The starting design is a nanobody (VHH) modelled against a universal stress protein from Actinomadura.

Target sequence: MLVHDRDVPAGLRRYAGEAVEVVIGHRGRGGFTELLLGSTGLRLAGHYPGPVIVVRDQTGTTAGEVVVGLDLTEDPEPALDYAFAAAAARGARLRALHAWRPAPLAAKAGVDLQGAARTLLNHLAAVLAPWQDRHPDIEIVRDVVIGHPVDELVESGATADLVVVGSRGRSFPLGSVSHGVIHHARCPVAVVRPYD

Starting nanobody: QVQLVESGGGLVQTGDSLRLSCAASGRTFSIRSMGWFRQAPGKERELVAAILLSDGRTYYADFAKGRFTISRDNAKNMLYLRMSSLKPEDTAVYYCAAGYKSLVVDEPEDYNYWGQGTQVTVSS

Structure prediction before any mutation:
Amino acid sequence: MLVHDRDVPAGLRRYAGEAVEVVIGHRGRGGFTELLLGSTGLRLAGHYPGPVIVVRDQTGTTAGEVVVGLDLTEDPEPALDYAFAAAAARGARLRALHAWRPAPLAAKAGVDLQGAARTLLNHLAAVLAPWQDRHPDIEIVRDVVIGHPVDELVESGATADLVVVGSRGRSFPLGSVSHGVIHHARCPVAVVRPYD
Amino acid sequence: QVQLVESGGGLVQTGDSLRLSCAASGRTFSIRSMGWFRQAPGKERELVAAILLSDGRTYYADFAKGRFTISRDNAKNMLYLRMSSLKPEDTAVYYCAAGYKSLVVDEPEDYNYWGQGTQVTVSS
């Protein structure tokens, strides 16, 4: 069931045309850990050119951590700009998470997994270096995991203050990762679009 | 903030077995990996074994395969290293380590917290 039109506070609507970001939320579901995104909120997240924050009831202990999901095949700048600003504002650690799957027939997975994962980690570190230089006070965890991006971001989000994901384009509908994370995450989710 | 305290080191003879323990305390729920490292005098700190906390997968240095076993007791927040068939070249200070990374665990820089170390000396 989708919850409609009460997800956007009135004060936030007056800035929507020129806003830096838009915040939408869900009504509570009596201790529900599963969130329902209203049709207005989903359409806004898919069409608004700036950042869209889907706010949820969050339960449990958080690690003081902002998680940013990185695909490594797309421009990381919009998502990283947002994630670092969010971590700084919260006094939180930043976890840069890349999820990948090794080939299905990797019979040598245990031996090769560390080497392949280290190569991806080194690439991730290179991508992050300019932001690390600009934000020396933010603790950064560079993390590579085996699994589907949605599952791994949802899992990391269980203890995170915020999960940041990019959108693959400016057009509706959202990409499958951002759509899945919005629907399943147990913390607030920021969806950040490519710069013009 | 995580504190790690090793125990169980000592002087043993070639061929003996020894079990090292590491007690973890503090904000441990954010830890994704743990491992054992060792450092002999004049040498760099090197991986002995690591364990991923999410699924229990383990990794061993070549010299440790078949002789050493890493294990964890989640309820007690304890990490163990069972060492058997010890050789004089296993003589080193052994360190417990814990880190935030979920998969890449084979280098010292992959870890954020370290114990003070426990000496293992294997006489011939």
């Amino acid at each position: 069931m989708l919850v409609h039109d009460r997800d956007v506070p009135a004060g936030l609507r007056r800035y929507a045309g020129e806003a830096v970001e838009v915040v939408i939320g869900h009504r509570g579901r009596g201790g529900f850990t599963e969130l329902l995104l209203g049709s207005t909120g989903l359409r806004l997240a898919g069409h608004y050119p700036g950042p869209v924050i889907v706010v949820r009831d969050q339960t449990g202990t958080t690690a003081g951590e902002v998680v940013v999901g990185l695909d490594l095949t797309e421009d990381p700048e919009p998502a990283l700009d947002y994630a670092f600003a969010a971590a700084a504002a919260r006094g939180a650690r930043l976890r840069a998470l890349h999820a990948w799957r090794p080939a299905p027939l990797a019979a040598k997975a245990g031996v090769d997994l560390q080497g392949a994962a280290r190569t991806l980690l080194n690439h991730l570190a290179a991508v992050l270096a300019p932001w690390q230089d600009r934000h020396p006070d933010i603790e950064i965890v560079r993390d590579v995991v085996i699994g589907h991006p949605v599952d791994e971001l949802v899992e990391s989000g269980a203890t995170a203050d915020l999960v940041v994901v990019g959108s693959r384009g400016r057009s509706f509908p959202l990409g499958s990762v951002s759509h899945g994370v919005i629907h399943h995450a147990r913390c607030p989710v920021a969806v950040v679009r490519p710069y013009d | 903030q995580v504190q790690l305290v090793e125990s169980g080191g000592g002087l043993v003879q070639t061929g003996d077995s020894l079990r090292l323990s590491c007690a973890a305390s503090g904000r441990t729920f954010s830890i994704r990996s743990m491992g054992w490292f060792r450092q002999a005098p004049g040498k760099e700190r090197e991986l002995v074994a690591a364990i991923l906390l999410s699924d229990g997968r383990t990794y061993y240095a070549d010299f440790a395969k078949g002789r050493f076993t890493i294990s964890r007791d989640n309820a007690k927040n304890m990490l163990y290293l069972r060492m058997s068939s010890l050789k004089p070249e296993d003589t080193a200070v052994y360190y417990c380590a814990a880190g935030y990374k979920s998969l890449v665990v084979d280098e010292p820089e992959d870890y954020n917290y370290w114990g003070q170390g426990t000496q293992v000396t294997v006489s011939s």

Residues are numbered sequentially along each chain, not by an antibody scheme. All structures and binding effects here are computed, not measured in a laboratory.

The binder's third binding loop, CDR3, makes most of the contact. Its Tyr100 and Ser102 meet target strands at Arg93 and Asp143, Leu103 and Val104 lie against the helix carrying target Ala117, and Asp106 and Asp110 form salt bridges with target Arg118. In CDR1, Phe29 rests on a target loop. Each design makes its swaps in the running best, initially this starting binder.

## Design 1

What happens on changing phenylalanine 29 to isoleucine (CDR1) and tyrosine 59 to glutamine (CDR2)?

Prediction: The pair is predicted to weaken binding. The old rings lie against target residues Thr61 to Ala63 and Gln114, respectively. The variant has no reliable pose, so the cause is uncertain.

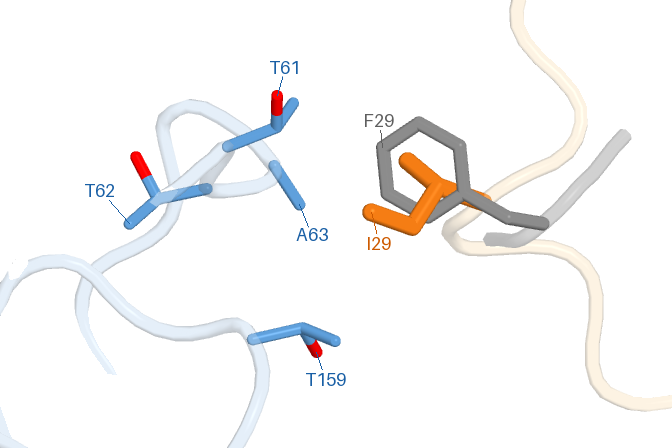
Phenylalanine 29 to isoleucine near target Thr61, Thr62 and Ala63, with the old side chain gray, the new orange and target residues blue. The close-ups each come from a single predicted structure, whose polar contacts are dashed; the text goes by what most predictions agree on, which may be fewer bonds.

## Design 2

How do tyrosine 100 to isoleucine and leucine 103 to tryptophan, both in CDR3, fare?

Prediction: They are predicted to weaken binding. Ile100 loses tyrosine's contact with target Arg93, including a hydrogen bond. Trp103 reaches target Val145 but leaves Ala117 and Val144, perhaps being too bulky to fit between helix and strand.

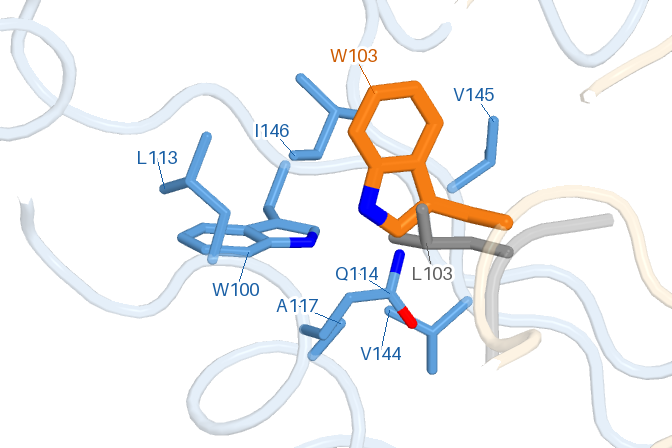
Leucine 103 to tryptophan beside target Ala117, Val144 and Val145.

## Design 3

What about tyrosine 100 to leucine with glutamate 107 to arginine, in CDR3?

Prediction: This design is predicted to strengthen binding greatly and becomes the running best. Leu100 stays against target Arg93 and Val141 without tyrosine's side-chain hydrogen bond, while binder Arg27 and Ser30 gain hydrogen bonds to target Ala63 and Arg95. Arg107 lies against target Arg118 despite their like charges. Neither swap can be credited alone.

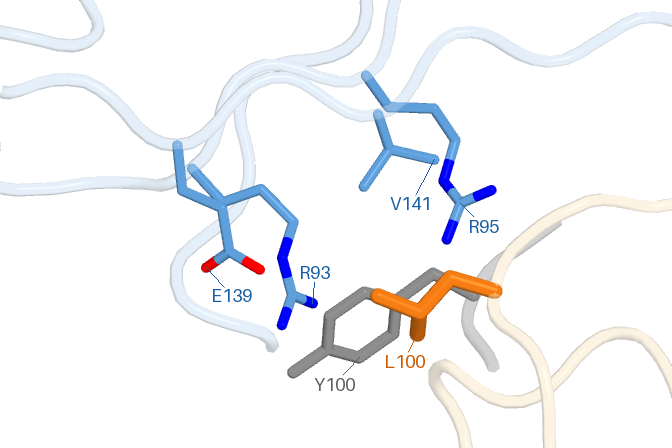
Tyrosine 100 to leucine beside target Arg93, Arg95 and Val141.

## Design 4

What follows from phenylalanine 29 to leucine and serine 30 to threonine (CDR1), plus aspartate 106 to glutamate (CDR3)?

Prediction: These conservative swaps are predicted to weaken binding sharply. The old residues touch target Ala63 and Thr159, Arg95, and Gln114 and Arg118, respectively. No dependable pose emerges to show what replaces those contacts.

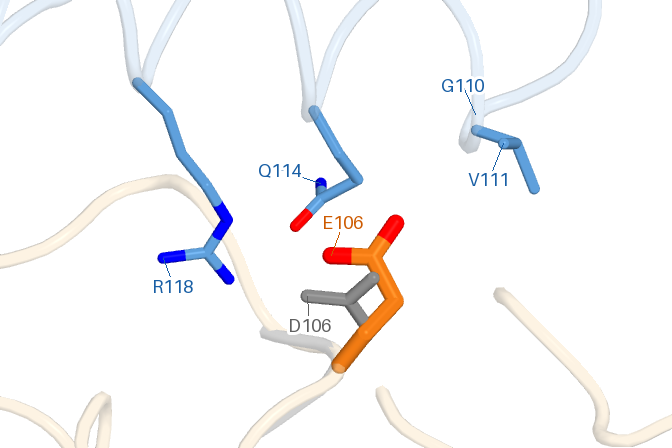
Aspartate 106 to glutamate near target Gln114 and Arg118, overlaid on the earlier pose.

## Design 5

How do phenylalanine 29 to serine (CDR1) and aspartate 110 to glutamate (CDR3) compare?

Prediction: Together they are predicted to weaken binding. Ser29 keeps target Thr159 but loses Ala63, and Glu110 preserves the salt bridge to target Arg118. These small differences do not settle the cause.

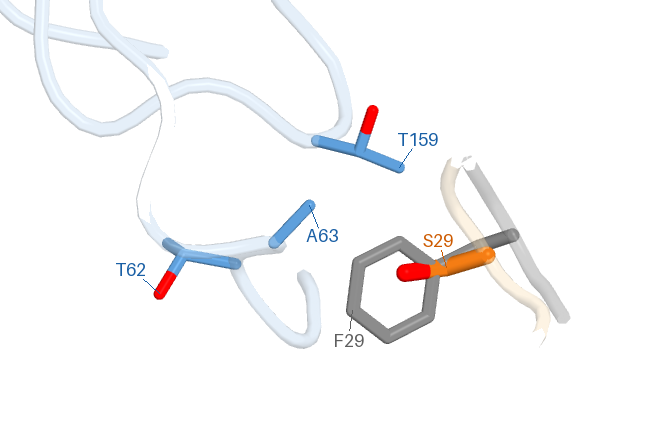
Phenylalanine 29 to serine near target Ala63 and Thr159.

## Design 6

What comes of serine 30 to glycine (CDR1) and serine 54 to arginine (CDR2)?

Prediction: The pair is predicted to strengthen binding, giving a new running best. Gly30 retains the backbone hydrogen bond to target Arg95. Where Ser54 has no lasting contact, arginine forms a salt bridge with target Glu152 and leans on Glu155. Reaching this acidic helix plausibly helps, though the swaps are not separated.

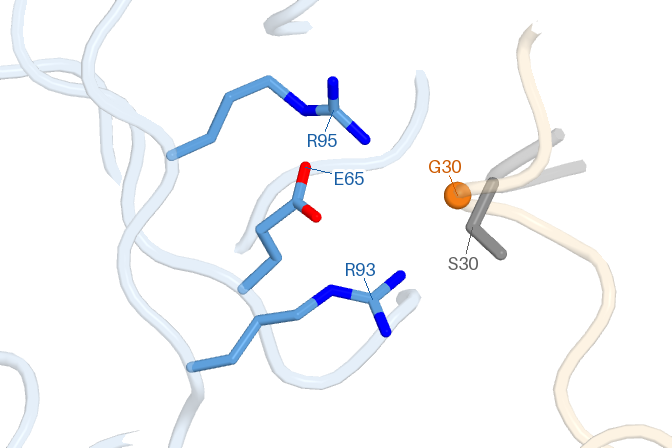
Serine 30 to glycine near target Glu65, Arg93 and Arg95.

## Design 7

Within CDR3, what do leucine 100 to glutamine, lysine 101 to phenylalanine and valine 105 to asparagine do?

Prediction: They are predicted to weaken binding greatly, with no trustworthy pose. Beforehand, Leu100 covers target Val141, Lys101 sits near Arg142, and Val105's backbone bonds to Gln114. Making two hydrophobic residues polar may unsettle the loop.

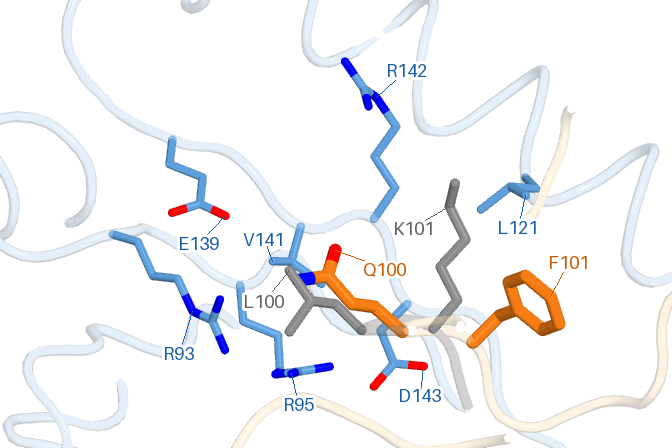
Leucine 100 to glutamine and lysine 101 to phenylalanine near target Arg93, Val141 and Arg142.

## Design 8

What of arginine 54 to lysine (CDR2), with lysine 101 to glycine and arginine 107 to aspartate (CDR3)?

Prediction: The set is predicted to weaken binding. Lys54 pairs with both target Glu152 and Glu155, but Gly101 only grazes the strand and Asp107 loses Arg107's contact with target Arg118, despite its opposite charge. Binder Val105 also loses its bond to target Gln114, possibly because glycine loosens the loop.

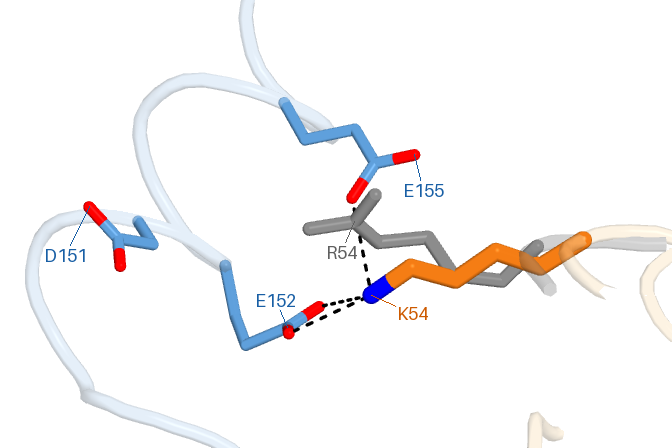
Arginine 54 to lysine beside target Glu152 and Glu155.

## Design 9

How does CDR3 respond to serine 102 to aspartate, leucine 103 to alanine and tyrosine 113 to isoleucine?

Prediction: The swaps are predicted to weaken binding severely. Asp102 loses serine's hydrogen bonds to target Asp143, which probably repels it. Ala103 seems too short to fill leucine's place among target Ala117, Val144 and Ile146. Binder position 113 has little contact either way.

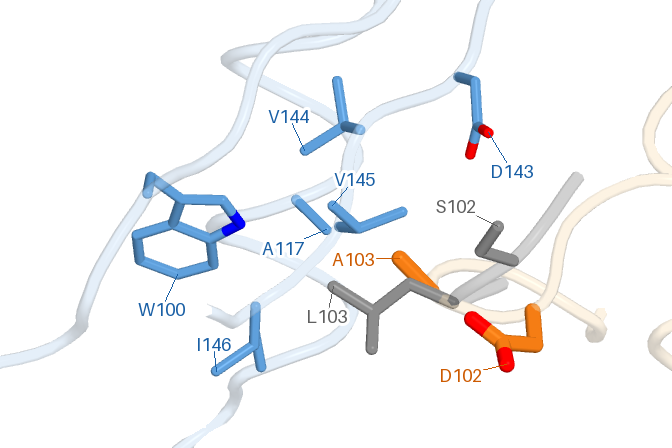
Leucine 103 to alanine and serine 102 to aspartate near target Ala117, Asp143 and Val144.

## Design 10

And serine 102 to lysine, leucine 103 to isoleucine and aspartate 106 to threonine, also in CDR3?

Prediction: These are predicted to weaken binding greatly, and the pose is unresolved. The old residues engage target Asp143, Val144 and Arg118, respectively. Lysine complements Asp143 in charge but may not fit where serine does.

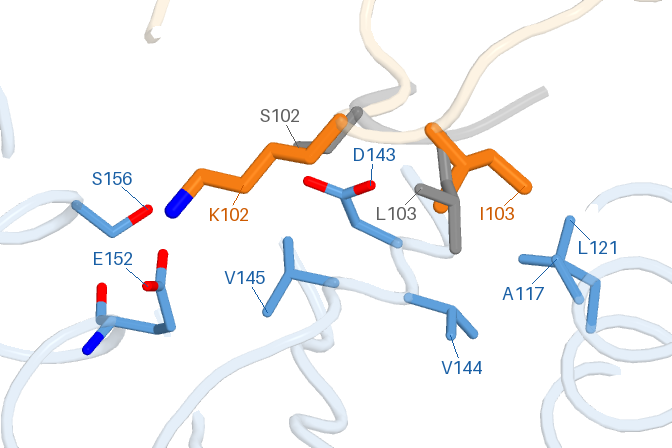
Leucine 103 to isoleucine and serine 102 to lysine near target Asp143 and Val144, overlaid on the earlier pose.

## Design 11

What results from arginine 54 to lysine (CDR2), with lysine 101 to histidine and arginine 107 to tryptophan (CDR3)?

Prediction: This combination is predicted to weaken binding sharply. Lys54 again pairs with both target glutamates, and His101 bonds to the backbone of target Arg142. However, Trp107 scarcely meets target Arg118 and binder Asp106 loses its salt bridge there, which may outweigh the gains.

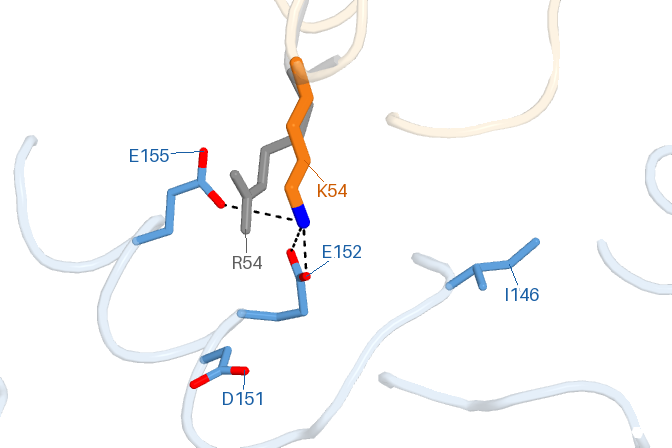
Arginine 54 to lysine near target Asp151, Glu152 and Glu155.

## Design 12

In CDR1, what do arginine 27 to tryptophan and arginine 32 to isoleucine bring?

Prediction: They are predicted to weaken binding greatly. Arg27's hydrogen bonds to the backbone of target Ala63 and Gly64 disappear, as do Arg32's contacts with target Arg95 and Ser156. Neither replacement engages and the binder docks differently, suggesting that the arginines help position it.

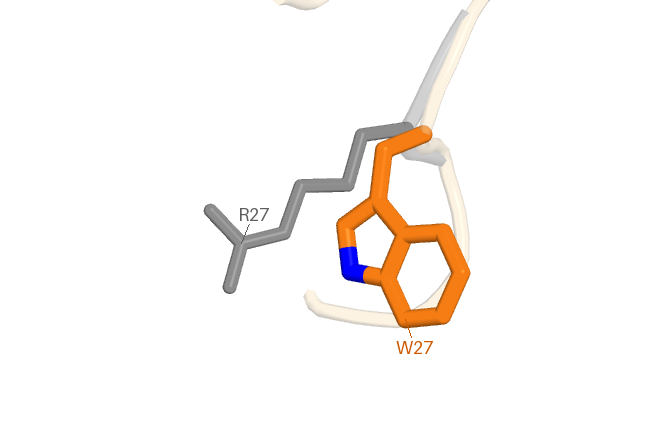
Arginine 27 to tryptophan, with the old binder overlaid on the new pose and no target residue close enough to draw.

## Design 13

What about glycine 30 to histidine and arginine 32 to serine (CDR1), plus aspartate 110 to asparagine (CDR3)?

Prediction: The trio is predicted to weaken binding severely. The pose changes, and both CDR1 positions let go of target Arg95. Uncharged Asn110 trades the salt bridge with target Arg118 for hydrogen bonds to Arg142 and Asp143, apparently a poor replacement for the lost contacts.

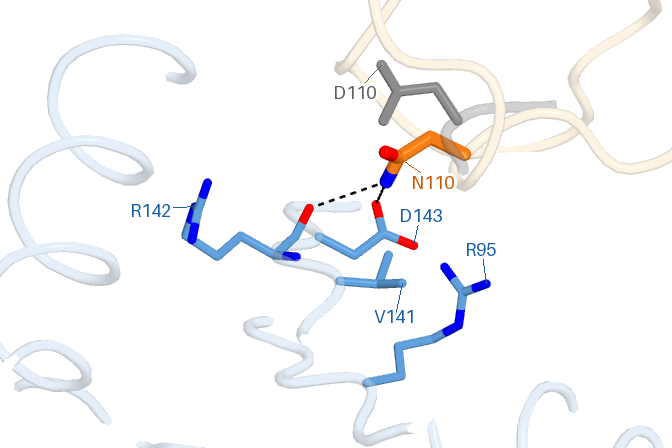
Aspartate 110 to asparagine near target Arg142 and Asp143, with the old binder overlaid on the new pose.

## Design 14

How do arginine 32 to glutamate (CDR1) and aspartate 106 to histidine (CDR3) fare?

Prediction: They are predicted to weaken binding. Glu32 gives up target Arg95 and Ser156 and ends up near Asp143, where repulsion is likely. His106 exchanges the salt bridge with target Arg118 for contact with Gln114.

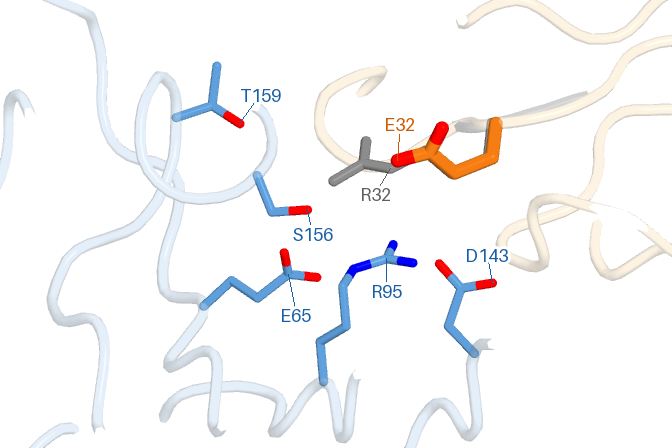
Arginine 32 to glutamate near target Arg95, Asp143 and Ser156.

## Design 15

What follows from phenylalanine 29 to serine (CDR1), with lysine 101 to glutamine and aspartate 106 to glutamine (CDR3)?

Prediction: This design is predicted to strengthen binding and becomes the running best. Ser29 touches only target Thr159, and Gln106 rests on target Gln114 instead of pairing with Arg118. Gln101 removes a positive charge beside target Arg142, which may help, but the contacts do not fully explain the gain.

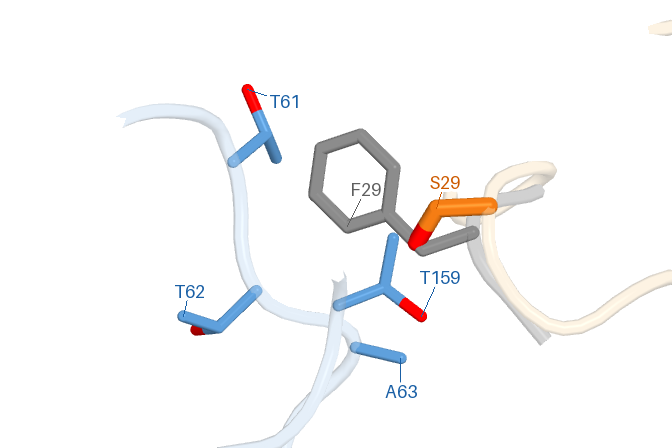
Phenylalanine 29 to serine near target Thr61, Ala63 and Thr159.

## Design 16

What do leucine 103 to methionine and glutamine 106 to serine do in CDR3?

Prediction: They are predicted to leave binding about the same, so the running best stands. Flexible, hydrophobic Met103 keeps leucine's contacts and adds target Leu113. Ser106 trades contact with target Gln114 for a hydrogen bond to Arg118.

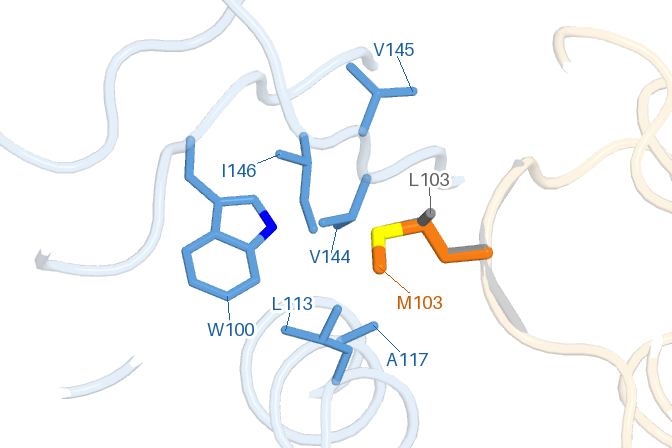
Leucine 103 to methionine among target Leu113, Ala117, Val144 and Ile146.

## Design 17

What comes of tyrosine 59 to arginine (CDR2) and leucine 103 to isoleucine (CDR3)?

Prediction: The pair is predicted to weaken binding greatly. Position 59 only brushes target Gln114 before and after. Ile103 loses leucine's backbone bond to Gln114 and its close fit against target Ala117 and Val144 to Ile146. Branching nearer the backbone probably spoils that fit.

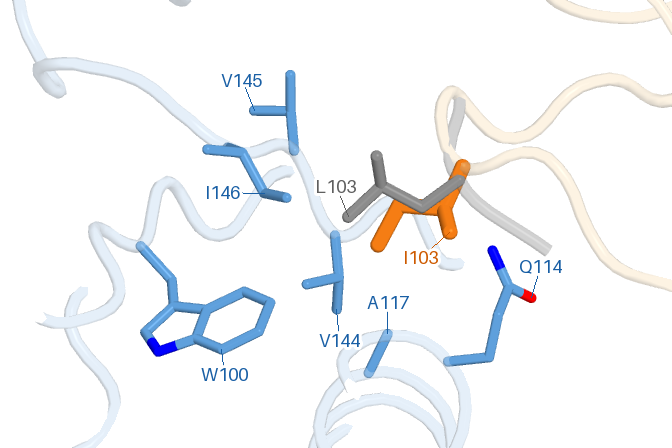
Leucine 103 to isoleucine near target Gln114, Ala117 and Val144.

## What the target favors

Design 15 is the overall best, carrying forward the swaps of designs 3 and 6. It has a confidently modelled interface and is predicted to bind far more strongly than the start.

Final nanobody: QVQLVESGGGLVQTGDSLRLSCAASGRTSGIRSMGWFRQAPGKERELVAAILLRDGRTYYADFAKGRFTISRDNAKNMLYLRMSSLKPEDTAVYYCAAGLQSLVVQRPEDYNYWGQGTQVTVSS

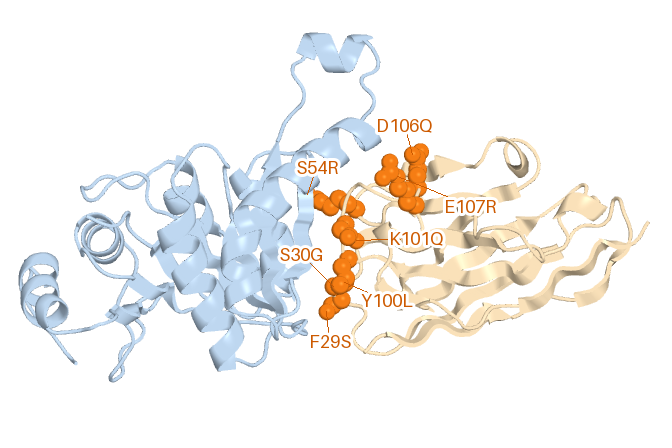
The final complex, with the target pale blue, the binder pale orange and side chains differing from the start as orange spheres.

Because the swaps come in groups, lessons about single positions are inferences. The predictions favor a CDR3 with leucine at 100 against target Arg93 and Val141, small polar serine at 102 bonding to target Asp143, and leucine or methionine at 103 between target Ala117 and Val144. Binder Val104 and Val105, against the same target helix, complete this core. Around it, they favor arginine at 54 facing target Glu152, aspartate at 110 facing target Arg118, and arginines at 27, 32 and 107, even beside positive target residues. Glycine suits 30, glutamine suits 101, and neither a ring at 29 nor an acid at 106 appears essential.

The predictions disfavor a charged residue at 102, alanine, isoleucine or tryptophan at 103, and removing the CDR1 arginines.